How does a small protein grip a surface that mixes greasy aromatic rings with charged side chains? This site on 2'-deoxynucleoside 5'-phosphate N-hydrolase 1, from Bradyrhizobium sp. SZCCHNRI2049, presents tryptophan, tyrosine and phenylalanine alongside arginine, lysine and aspartate. A binder has to cover the rings while leaving polar groups with partners or water.

Target sequence: MKKVYLIGSLRNPQLPVIGNHIRDLGFDVFDDWWAGGYEADDWWQKYEQTKGRSYAEALGDRYAKHIFEFDLHHLNTSDLGVLVLPAGKSGHIEMGYLIGRGIPCYVLFEGEPERFDVMYRFASKVFLHLDDLLTELKGVFHAE

Starting minibinder, 63 residues: MTLEEIIEKAKEIAKEKWGAENPEVKVESSYEDEEDPDGPFRAVFFKVRWGPNEIVYIQVPAQ

Computed backbone of the complex, before any changes:
């Protein structure tokens, strides 16, 4: 079964819904993990700051390792990447990691972007509408 | 918080955000700090399912 790593904002509740659409096509999907409100968003930073750790120290410690290794396992076991925009630095780093490993990645914009960025040429294909992305993925699934 | 209480919190989040009815919850990974001076701290990654293809992953920290 082909596995998709679905990349997007951890605060976007529509990301798992998109993931479920991709599952309906027959893929296994890791749609990252959704933060359970502000508590989940801030707990790593709060935990580390309460212990007096700087950002650099926190990244080198056990909690950051736990979070990072959960995501890294899924990055390393995926056959495709899908980046749903808007997304931040982490999402673009994840896509870069997959592309660097030779894993094809697709990008979904939120309609026609106001500013162009040529670096999205790294993607195998870019899309402005979800239905077009789902149609492409359906063809990819059946090609094997 | 106990693991059972954290699981119930995960179910409540899934119901609130996605309308998940009677969700199945699986622990995927757990971080624990038993030596925290404010009491034991946990952060748990869950896979939550409420249909064949209705799935979400969430992280729930608790102390």
């Amino acid at each position: 079964m082909k596995k998709v790593y679905l990349i997007g904002s951890l605060r976007n509740p529509q990301l798992p819904v998109i993931g479920n659409h991709i599952r309906d096509l027959g893929f296994d999907v890791f749609d990252d993990w959704w933060a359970g409100g502000y508590e989940a968003d801030d707990w790593w930073q709060k935990y580390e700051q309460t212990k007096g750790r700087s950002y650099a120290e926190a990244l080198g410690d056990r909690y950051a390792k736990h979070i990072f290794e959960f995501d890294l396992h899924h990055l390393n076991t995926s056959d495709l990447g899908v980046l749903v925009l808007p997304a931040g630095k982490s999402g673009h780093i994840e896509m870069g990691y997959l592309i660097g490993r030779g894993i094809p990645c697709y990008v979904l914009f939120e309609g026609e972007p106001e500013r162009f960025d040529v670096m999205y040429r790294f993607a195998s294909k870019v899309f402005l509408h979800l239905d077009d992305l789902l149609t492409e993925l359906k063809g990819v699934f059946h090609a094997e | 918080m106990t693991l059972e209480e954290i699981i119930e919190k995960a179910k409540e989040i899934a119901k609130e955000k996605w309308g998940a009815e009677n969700p199945e919850v699986k622990v995927e990974s757990s971080y624990e700090d038993e030596e925290d001076p404010d009491g034991p701290f946990r952060a748990v990654f869950f896979k939550v399912r409420w249909g064949p293809n209705e799935i979400v992953y969430i992280q729930v920290p608790a102390q």

All structures and binding outcomes here are computed, not measured at the bench. Each round makes one substitution in the parent, the best binder so far.

Round 1. The binder's Pro61, in strand 3, rests against target Trp43. Should we expect proline 61 to tyrosine to leave binding intact, or change it?

Result: Change it, for the worse, in the prediction. Tyr61 keeps Trp43 and adds target Ala40 and Tyr63, so the contacts alone do not explain the decline.

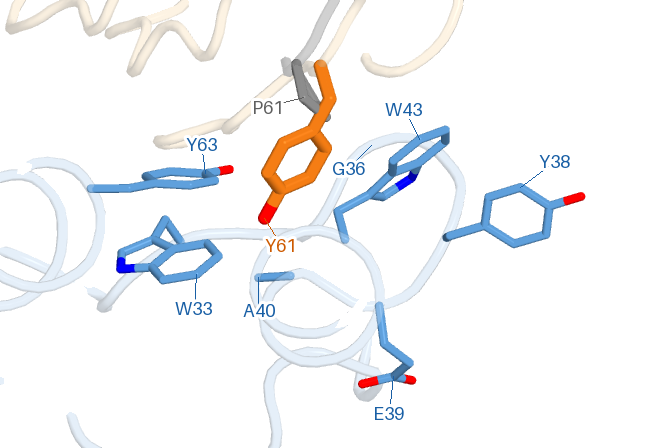
Proline 61 to tyrosine, with the old side chain gray, the new one orange, and target residues including Ala40, Trp43 and Tyr63 blue. These views use one predicted model apiece and draw its polar contacts as dashes; some don't hold up in repeat predictions, and the text doesn't count them.

Round 2. Glu54, in strand 3, only grazes target Asn20. Does glutamate 54 to leucine improve binding, or is it a liability?

Result: It is a severe predicted liability. The variant cannot be placed reliably on the target; perhaps a greasy side chain suits this polar neighborhood poorly.

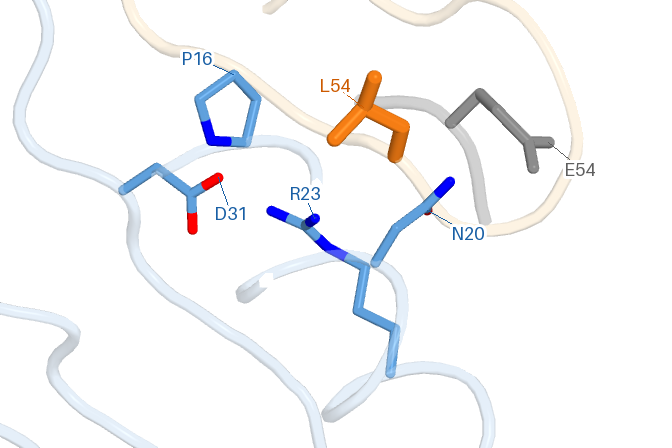
Glutamate 54 to leucine, near target Asn20 and Arg23.

Round 3. Gln59, also in strand 3, lies against target Trp33. How does glutamine 59 to histidine change binding?

Result: It boosts predicted binding, and this variant becomes the parent. His59 touches target Trp33 and Tyr63, hydrogen-bonds to His66, and pairs its backbone with those of Trp34 and Gly36. Target Phe70 gains contact with binder Tyr57 and loses it with Ser29. A ring that can both pack and hydrogen-bond plausibly suits these aromatic surroundings.

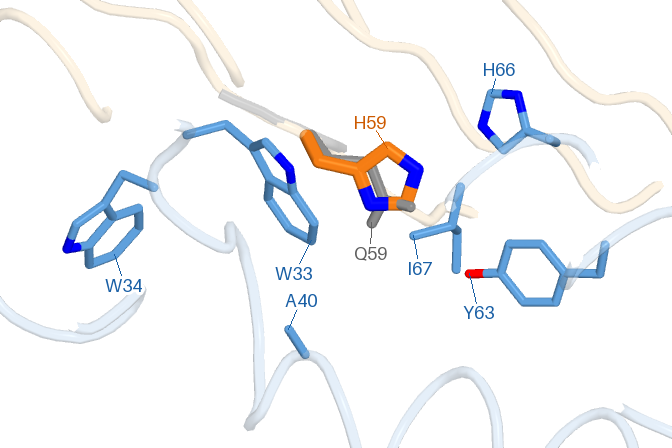
Glutamine 59 to histidine, among target Trp33, Tyr63 and His66.

Round 4. Tyr57, in strand 3, meets target Phe30, Trp33 and Phe70, and bonds backbone to backbone with Trp34. Would tyrosine 57 to phenylalanine be expected to raise or lower binding?

Result: Lower it sharply, the prediction says. No dependable arrangement emerges. Only the hydroxyl is removed, which suggests that it matters, although the parent's contacts do not show why.

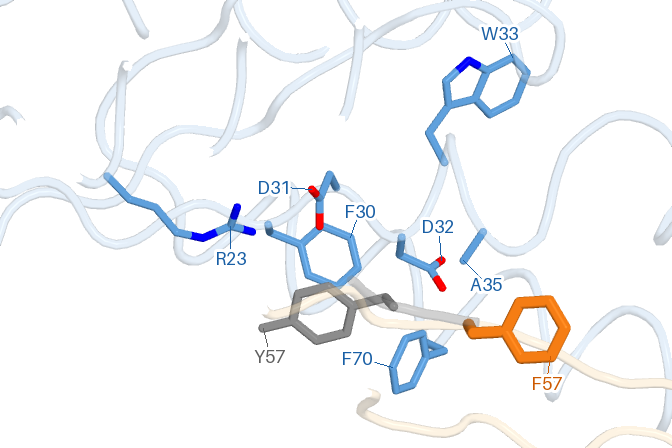
Tyrosine 57 to phenylalanine, beside target Phe30, Trp33 and Phe70.

Round 5. Phe45, in strand 2, nestles among target Trp33, His66, Ile67 and Phe70. Would changing phenylalanine 45 to isoleucine improve on the parent?

Result: No, a large predicted setback. Ile45 retains His66 and Phe70 but loses Trp33 and Ile67. The smaller, branched side chain probably cannot span this hydrophobic patch.

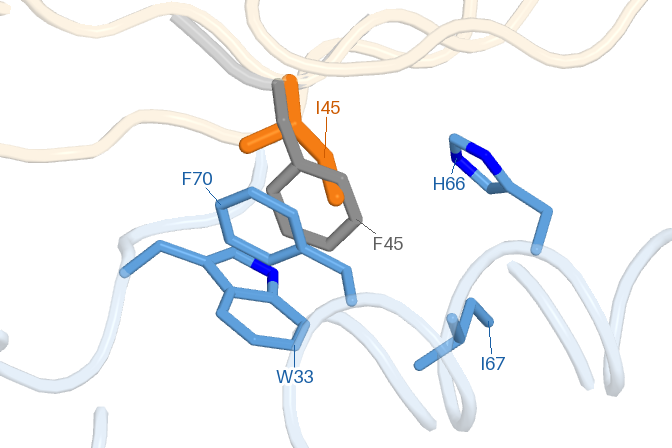
Phenylalanine 45 to isoleucine, with target Trp33, His66, Ile67 and Phe70.

Round 6. Tyr31, in strand 1, contacts target Tyr47, Arg62, Tyr63 and His66, and hydrogen-bonds to Tyr47. Would tyrosine 31 to leucine give a better binder?

Result: No, a worse one, as modelled. Leu31 loses Tyr47 but keeps the other neighbors, while binder Asp33 trades its salt bridge with target Lys51 for one with Arg62. Leucine may lack the reach to hold Tyr47.

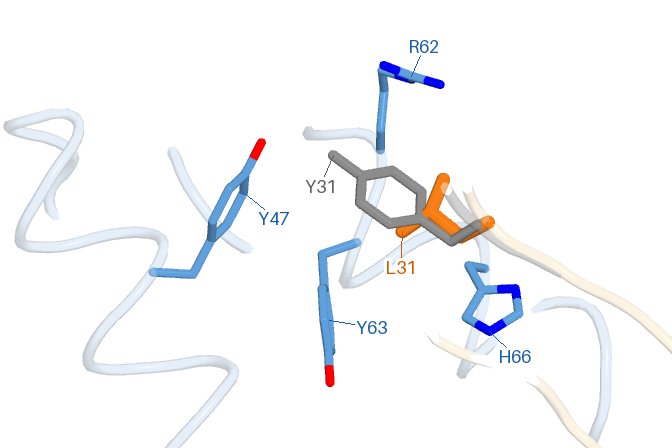
Tyrosine 31 to leucine, with target Tyr47, Arg62, Tyr63 and His66.

Round 7. Asn53, in a binder loop, leans on target Arg23 and hydrogen-bonds to Asp24. Does asparagine 53 to leucine preserve binding, or alter it?

Result: It alters predicted binding, much for the worse, leaving no trustworthy placement. Leucine is similar in size, but its side chain cannot hydrogen-bond, a likely cost beside these charges.

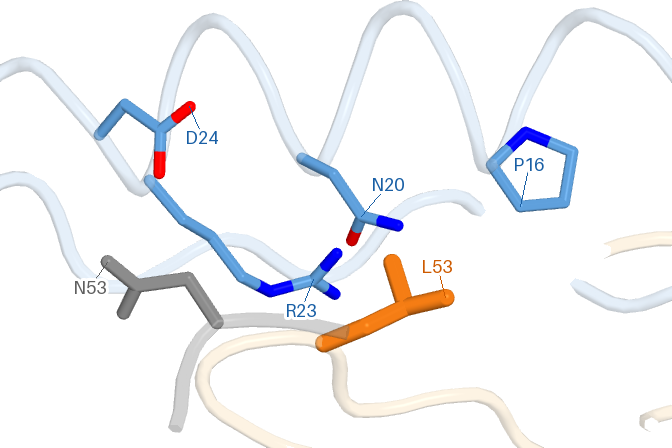
Asparagine 53 to leucine, laid onto the parent's pose near target Arg23 and Asp24.

Round 8. Ala43, in strand 2, touches target Tyr63 and makes a backbone hydrogen bond to His66. Is alanine 43 to methionine a help or a liability?

Result: A predicted liability. Met43 reaches target Trp34, Tyr63 and Ile67, but the His66 bond disappears, and binder Lys17 and Trp18 lose Trp34. The added bulk seems to disturb existing packing.

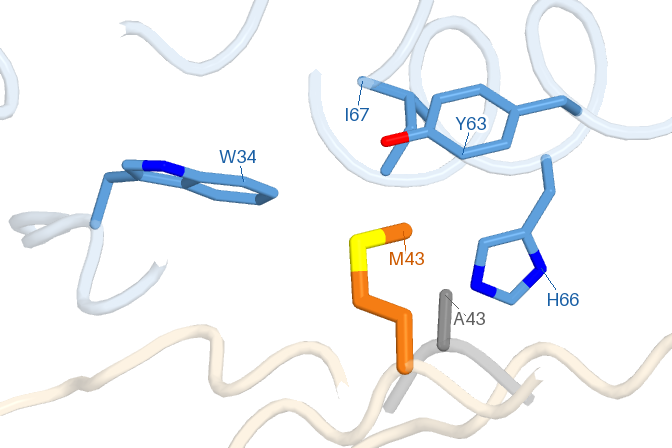
Alanine 43 to methionine, among target Trp34, Tyr63, His66 and Ile67.

Round 9. Ile13, in helix 1, just brushes target Trp34 and Gly36. What does isoleucine 13 to tyrosine do to binding?

Result: It badly erodes predicted binding, and the binder's position becomes uncertain. A large ring might crowd the interface or the binder's own fold, but the contacts cannot settle this.

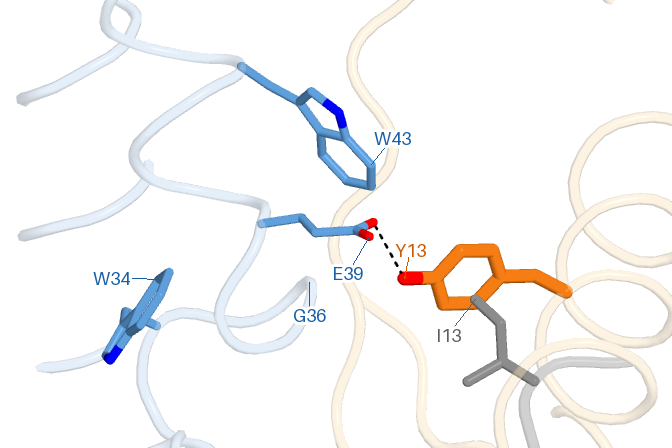
Isoleucine 13 to tyrosine, near target Trp34, Gly36 and Trp43.

Round 10. The parent's Tyr31 still bonds to target Tyr47 and lies along Arg62, Tyr63 and His66. Should tyrosine 31 to alanine raise or lower binding?

Result: Lower it, by prediction. Ala31 reaches only His66, and binder Asp33 lets go of target Tyr47 and Lys51. The ring probably supports neighboring contacts as well as making its own.

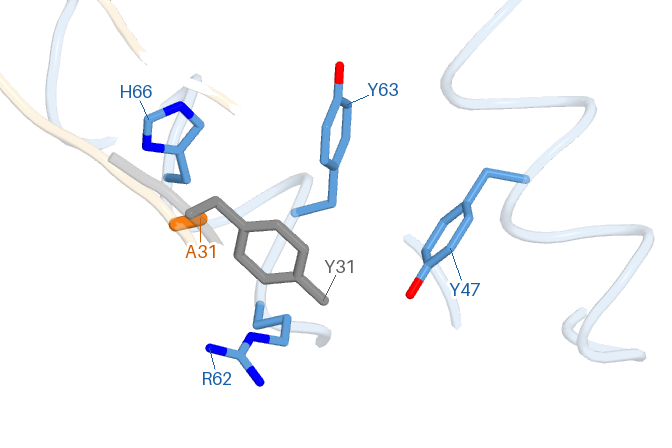
Tyrosine 31 to alanine, with target Tyr47, Arg62, Tyr63 and His66.

Round 11. Ile58, in strand 3, has only glancing contact with target Trp33, Trp34 and Gly36. Would swapping isoleucine 58 to glutamate be an improvement?

Result: No, a major computed setback, with no convincing bound arrangement. Placing a charge near tryptophan rings may strip it of water without supplying a partner.

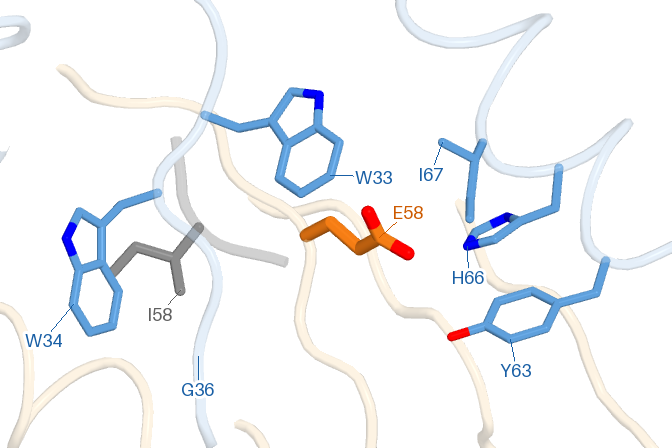
Isoleucine 58 to glutamate, laid onto the parent's pose near target Trp33, Trp34 and Gly36.

Round 12. Phe41, in strand 2, presses against target Tyr47 and Tyr63. Would phenylalanine 41 to tyrosine yield a better binder?

Result: No, a far worse one is predicted. The binder shifts, Tyr41 keeps only Tyr63, and binder Asp36 approaches the like charge of target Asp61. Helix 1 also loses contacts with target Pro13 and Trp34. The added hydroxyl apparently does not fit the original arrangement.

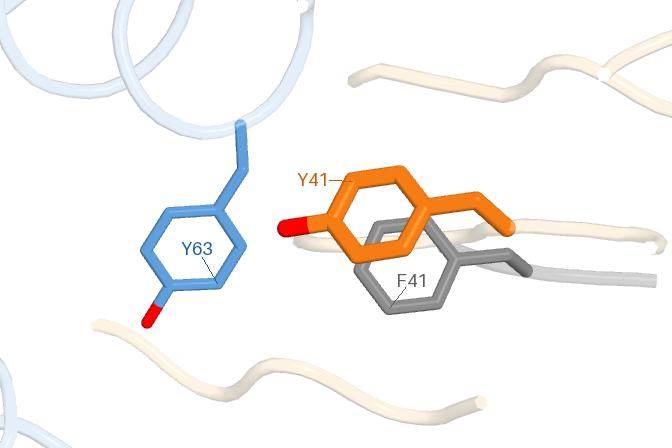
Phenylalanine 41 to tyrosine beside target Tyr63, with the old binder laid onto the new pose.

Round 13. Binder Tyr31 spans target Tyr47, Arg62, Tyr63 and His66. Should tyrosine 31 to histidine leave binding intact, or change it?

Result: Change it, greatly for the worse, as computed. His31 loses Tyr47 and the binder moves, rearranging the contacts of helix 1. A smaller, more polar ring seems a poor stand-in here.

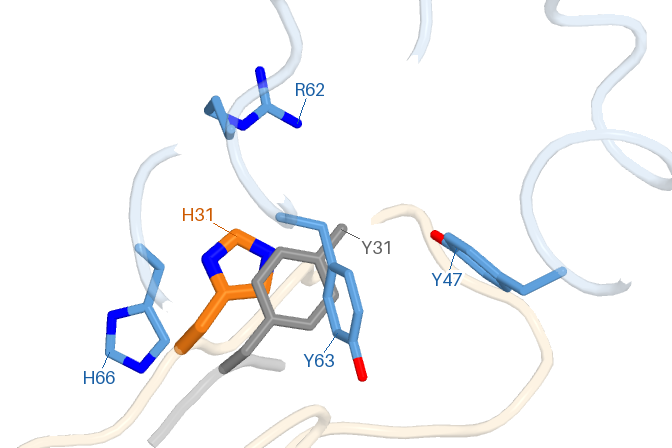
Tyrosine 31 to histidine, with target Tyr47, Arg62, Tyr63 and His66.

Round 14. Binder Glu54 scarcely reaches target Asn20. Does glutamate 54 to lysine improve binding, or hinder it?

Result: It improves predicted binding, and the variant, which retains His59, becomes the parent. Lys54 forms a salt bridge with target Asp24. Binder Trp18 leaves target Pro13 and hydrogen-bonds to Asn20 and Asp31, while binder Lys17 meets target Pro16. Since leucine also removes the negative charge yet fares badly, the gain probably comes from adding a complementary one.

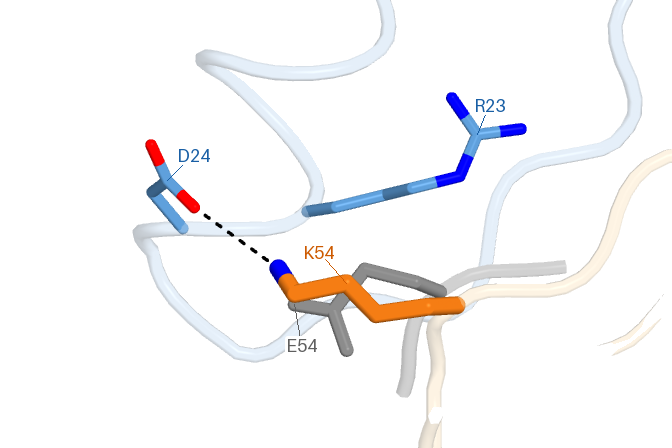
Glutamate 54 to lysine near target Arg23 and Asp24, with the old binder laid onto the new pose.

Round 15. In this parent, Ile13 has no consistent contact with the target. How does isoleucine 13 to valine affect binding?

Result: It leaves predicted binding about as is, and the parent stays. Val13 touches target Ala35. This helix position appears to tolerate a small aliphatic trim far better than tyrosine's bulk.

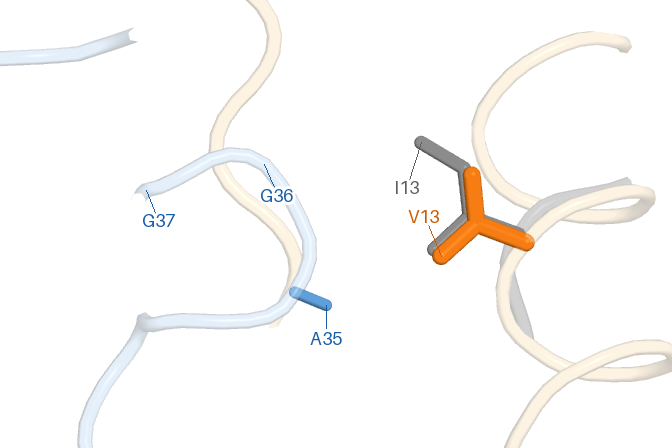
Isoleucine 13 to valine, near target Ala35, Gly36 and Gly37.

Round 16. Binder Tyr31 retains its hydrogen bond to target Tyr47 and its packing against Tyr47, Arg62, Tyr63 and His66. Would tyrosine 31 to phenylalanine raise or lower binding?

Result: Neither; predicted binding is about unchanged, and the parent stays. Phe31 loses the hydrogen bond but keeps all those packing partners. Leucine, alanine and histidine each lose Tyr47 entirely, so ring contact there probably matters more than the hydroxyl.

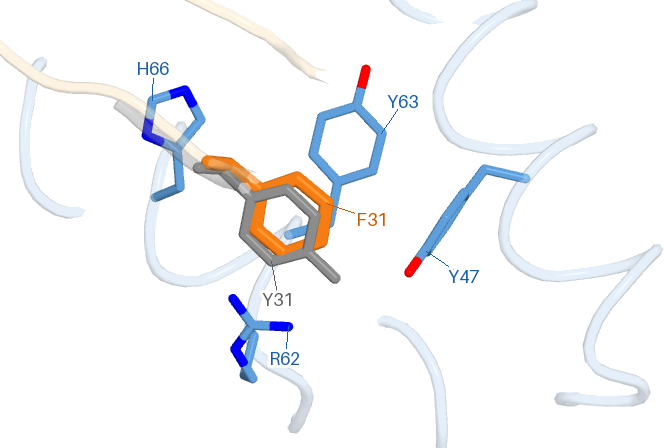
Tyrosine 31 to phenylalanine, with target Tyr47, Arg62, Tyr63 and His66.

Round 17. Ser30, in strand 1, skims target His66. Would changing serine 30 to aspartate improve on the parent?

Result: No, it is a lateral change in the prediction and is not kept. Asp30 is just as marginal to His66, which suggests that this side chain contributes little to the interface.

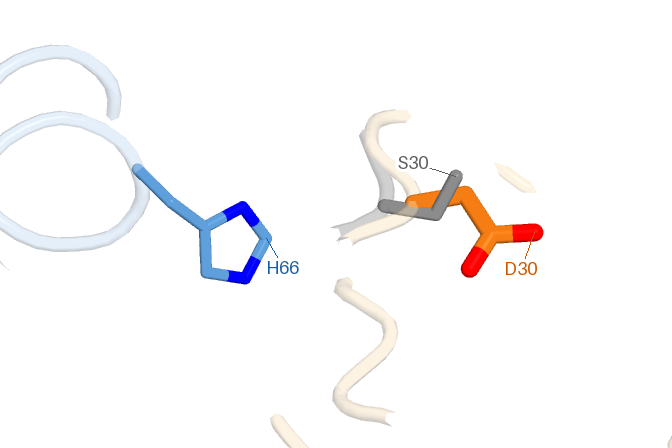
Serine 30 to aspartate, beside target His66.

The best design overall combines glutamine 59 to histidine with glutamate 54 to lysine. It is predicted to bind far better than the starting design, and its interface is modelled with confidence.

Final sequence: MTLEEIIEKAKEIAKEKWGAENPEVKVESSYEDEEDPDGPFRAVFFKVRWGPNKIVYIHVPAQ

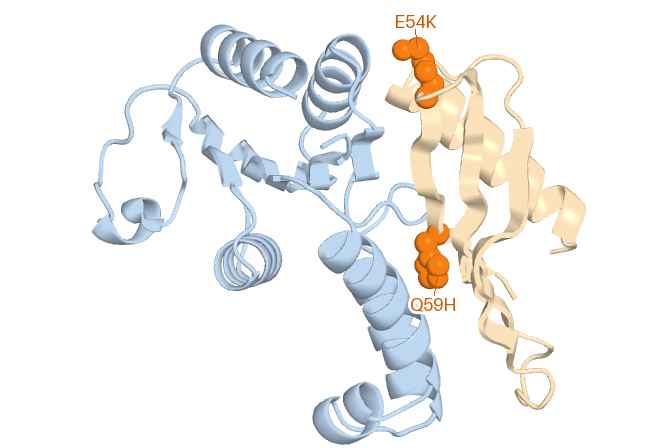
The final complex, with the target pale blue, the binder pale orange, and the changed side chains, Lys54 and His59, as orange spheres.

What, then, does this target want? The predictions favor a sheet that presents aromatic rings: binder Phe41 against target Tyr47 and Tyr63, Phe45 against target His66, Ile67 and Phe70, tyrosine or phenylalanine at 31 reaching target Tyr47, and Tyr57 against target Phe30, Phe70 and His74. Hydroxyls must be judged individually, since one is favored at 57, optional at 31 and disfavored at 41.

Around those rings, the predictions favor matched polar partners: binder His59 bonding to target His66, Lys54 pairing with target Asp24, and Asn53 bonding to the target backbone at Arg23 and Phe27. They argue against shrinking the rings at binder positions 31 and 45, putting leucine at 53 or 54, placing a negative charge at 58, and adding bulk at 13, 43 or 61, even where a larger side chain reaches more of the target.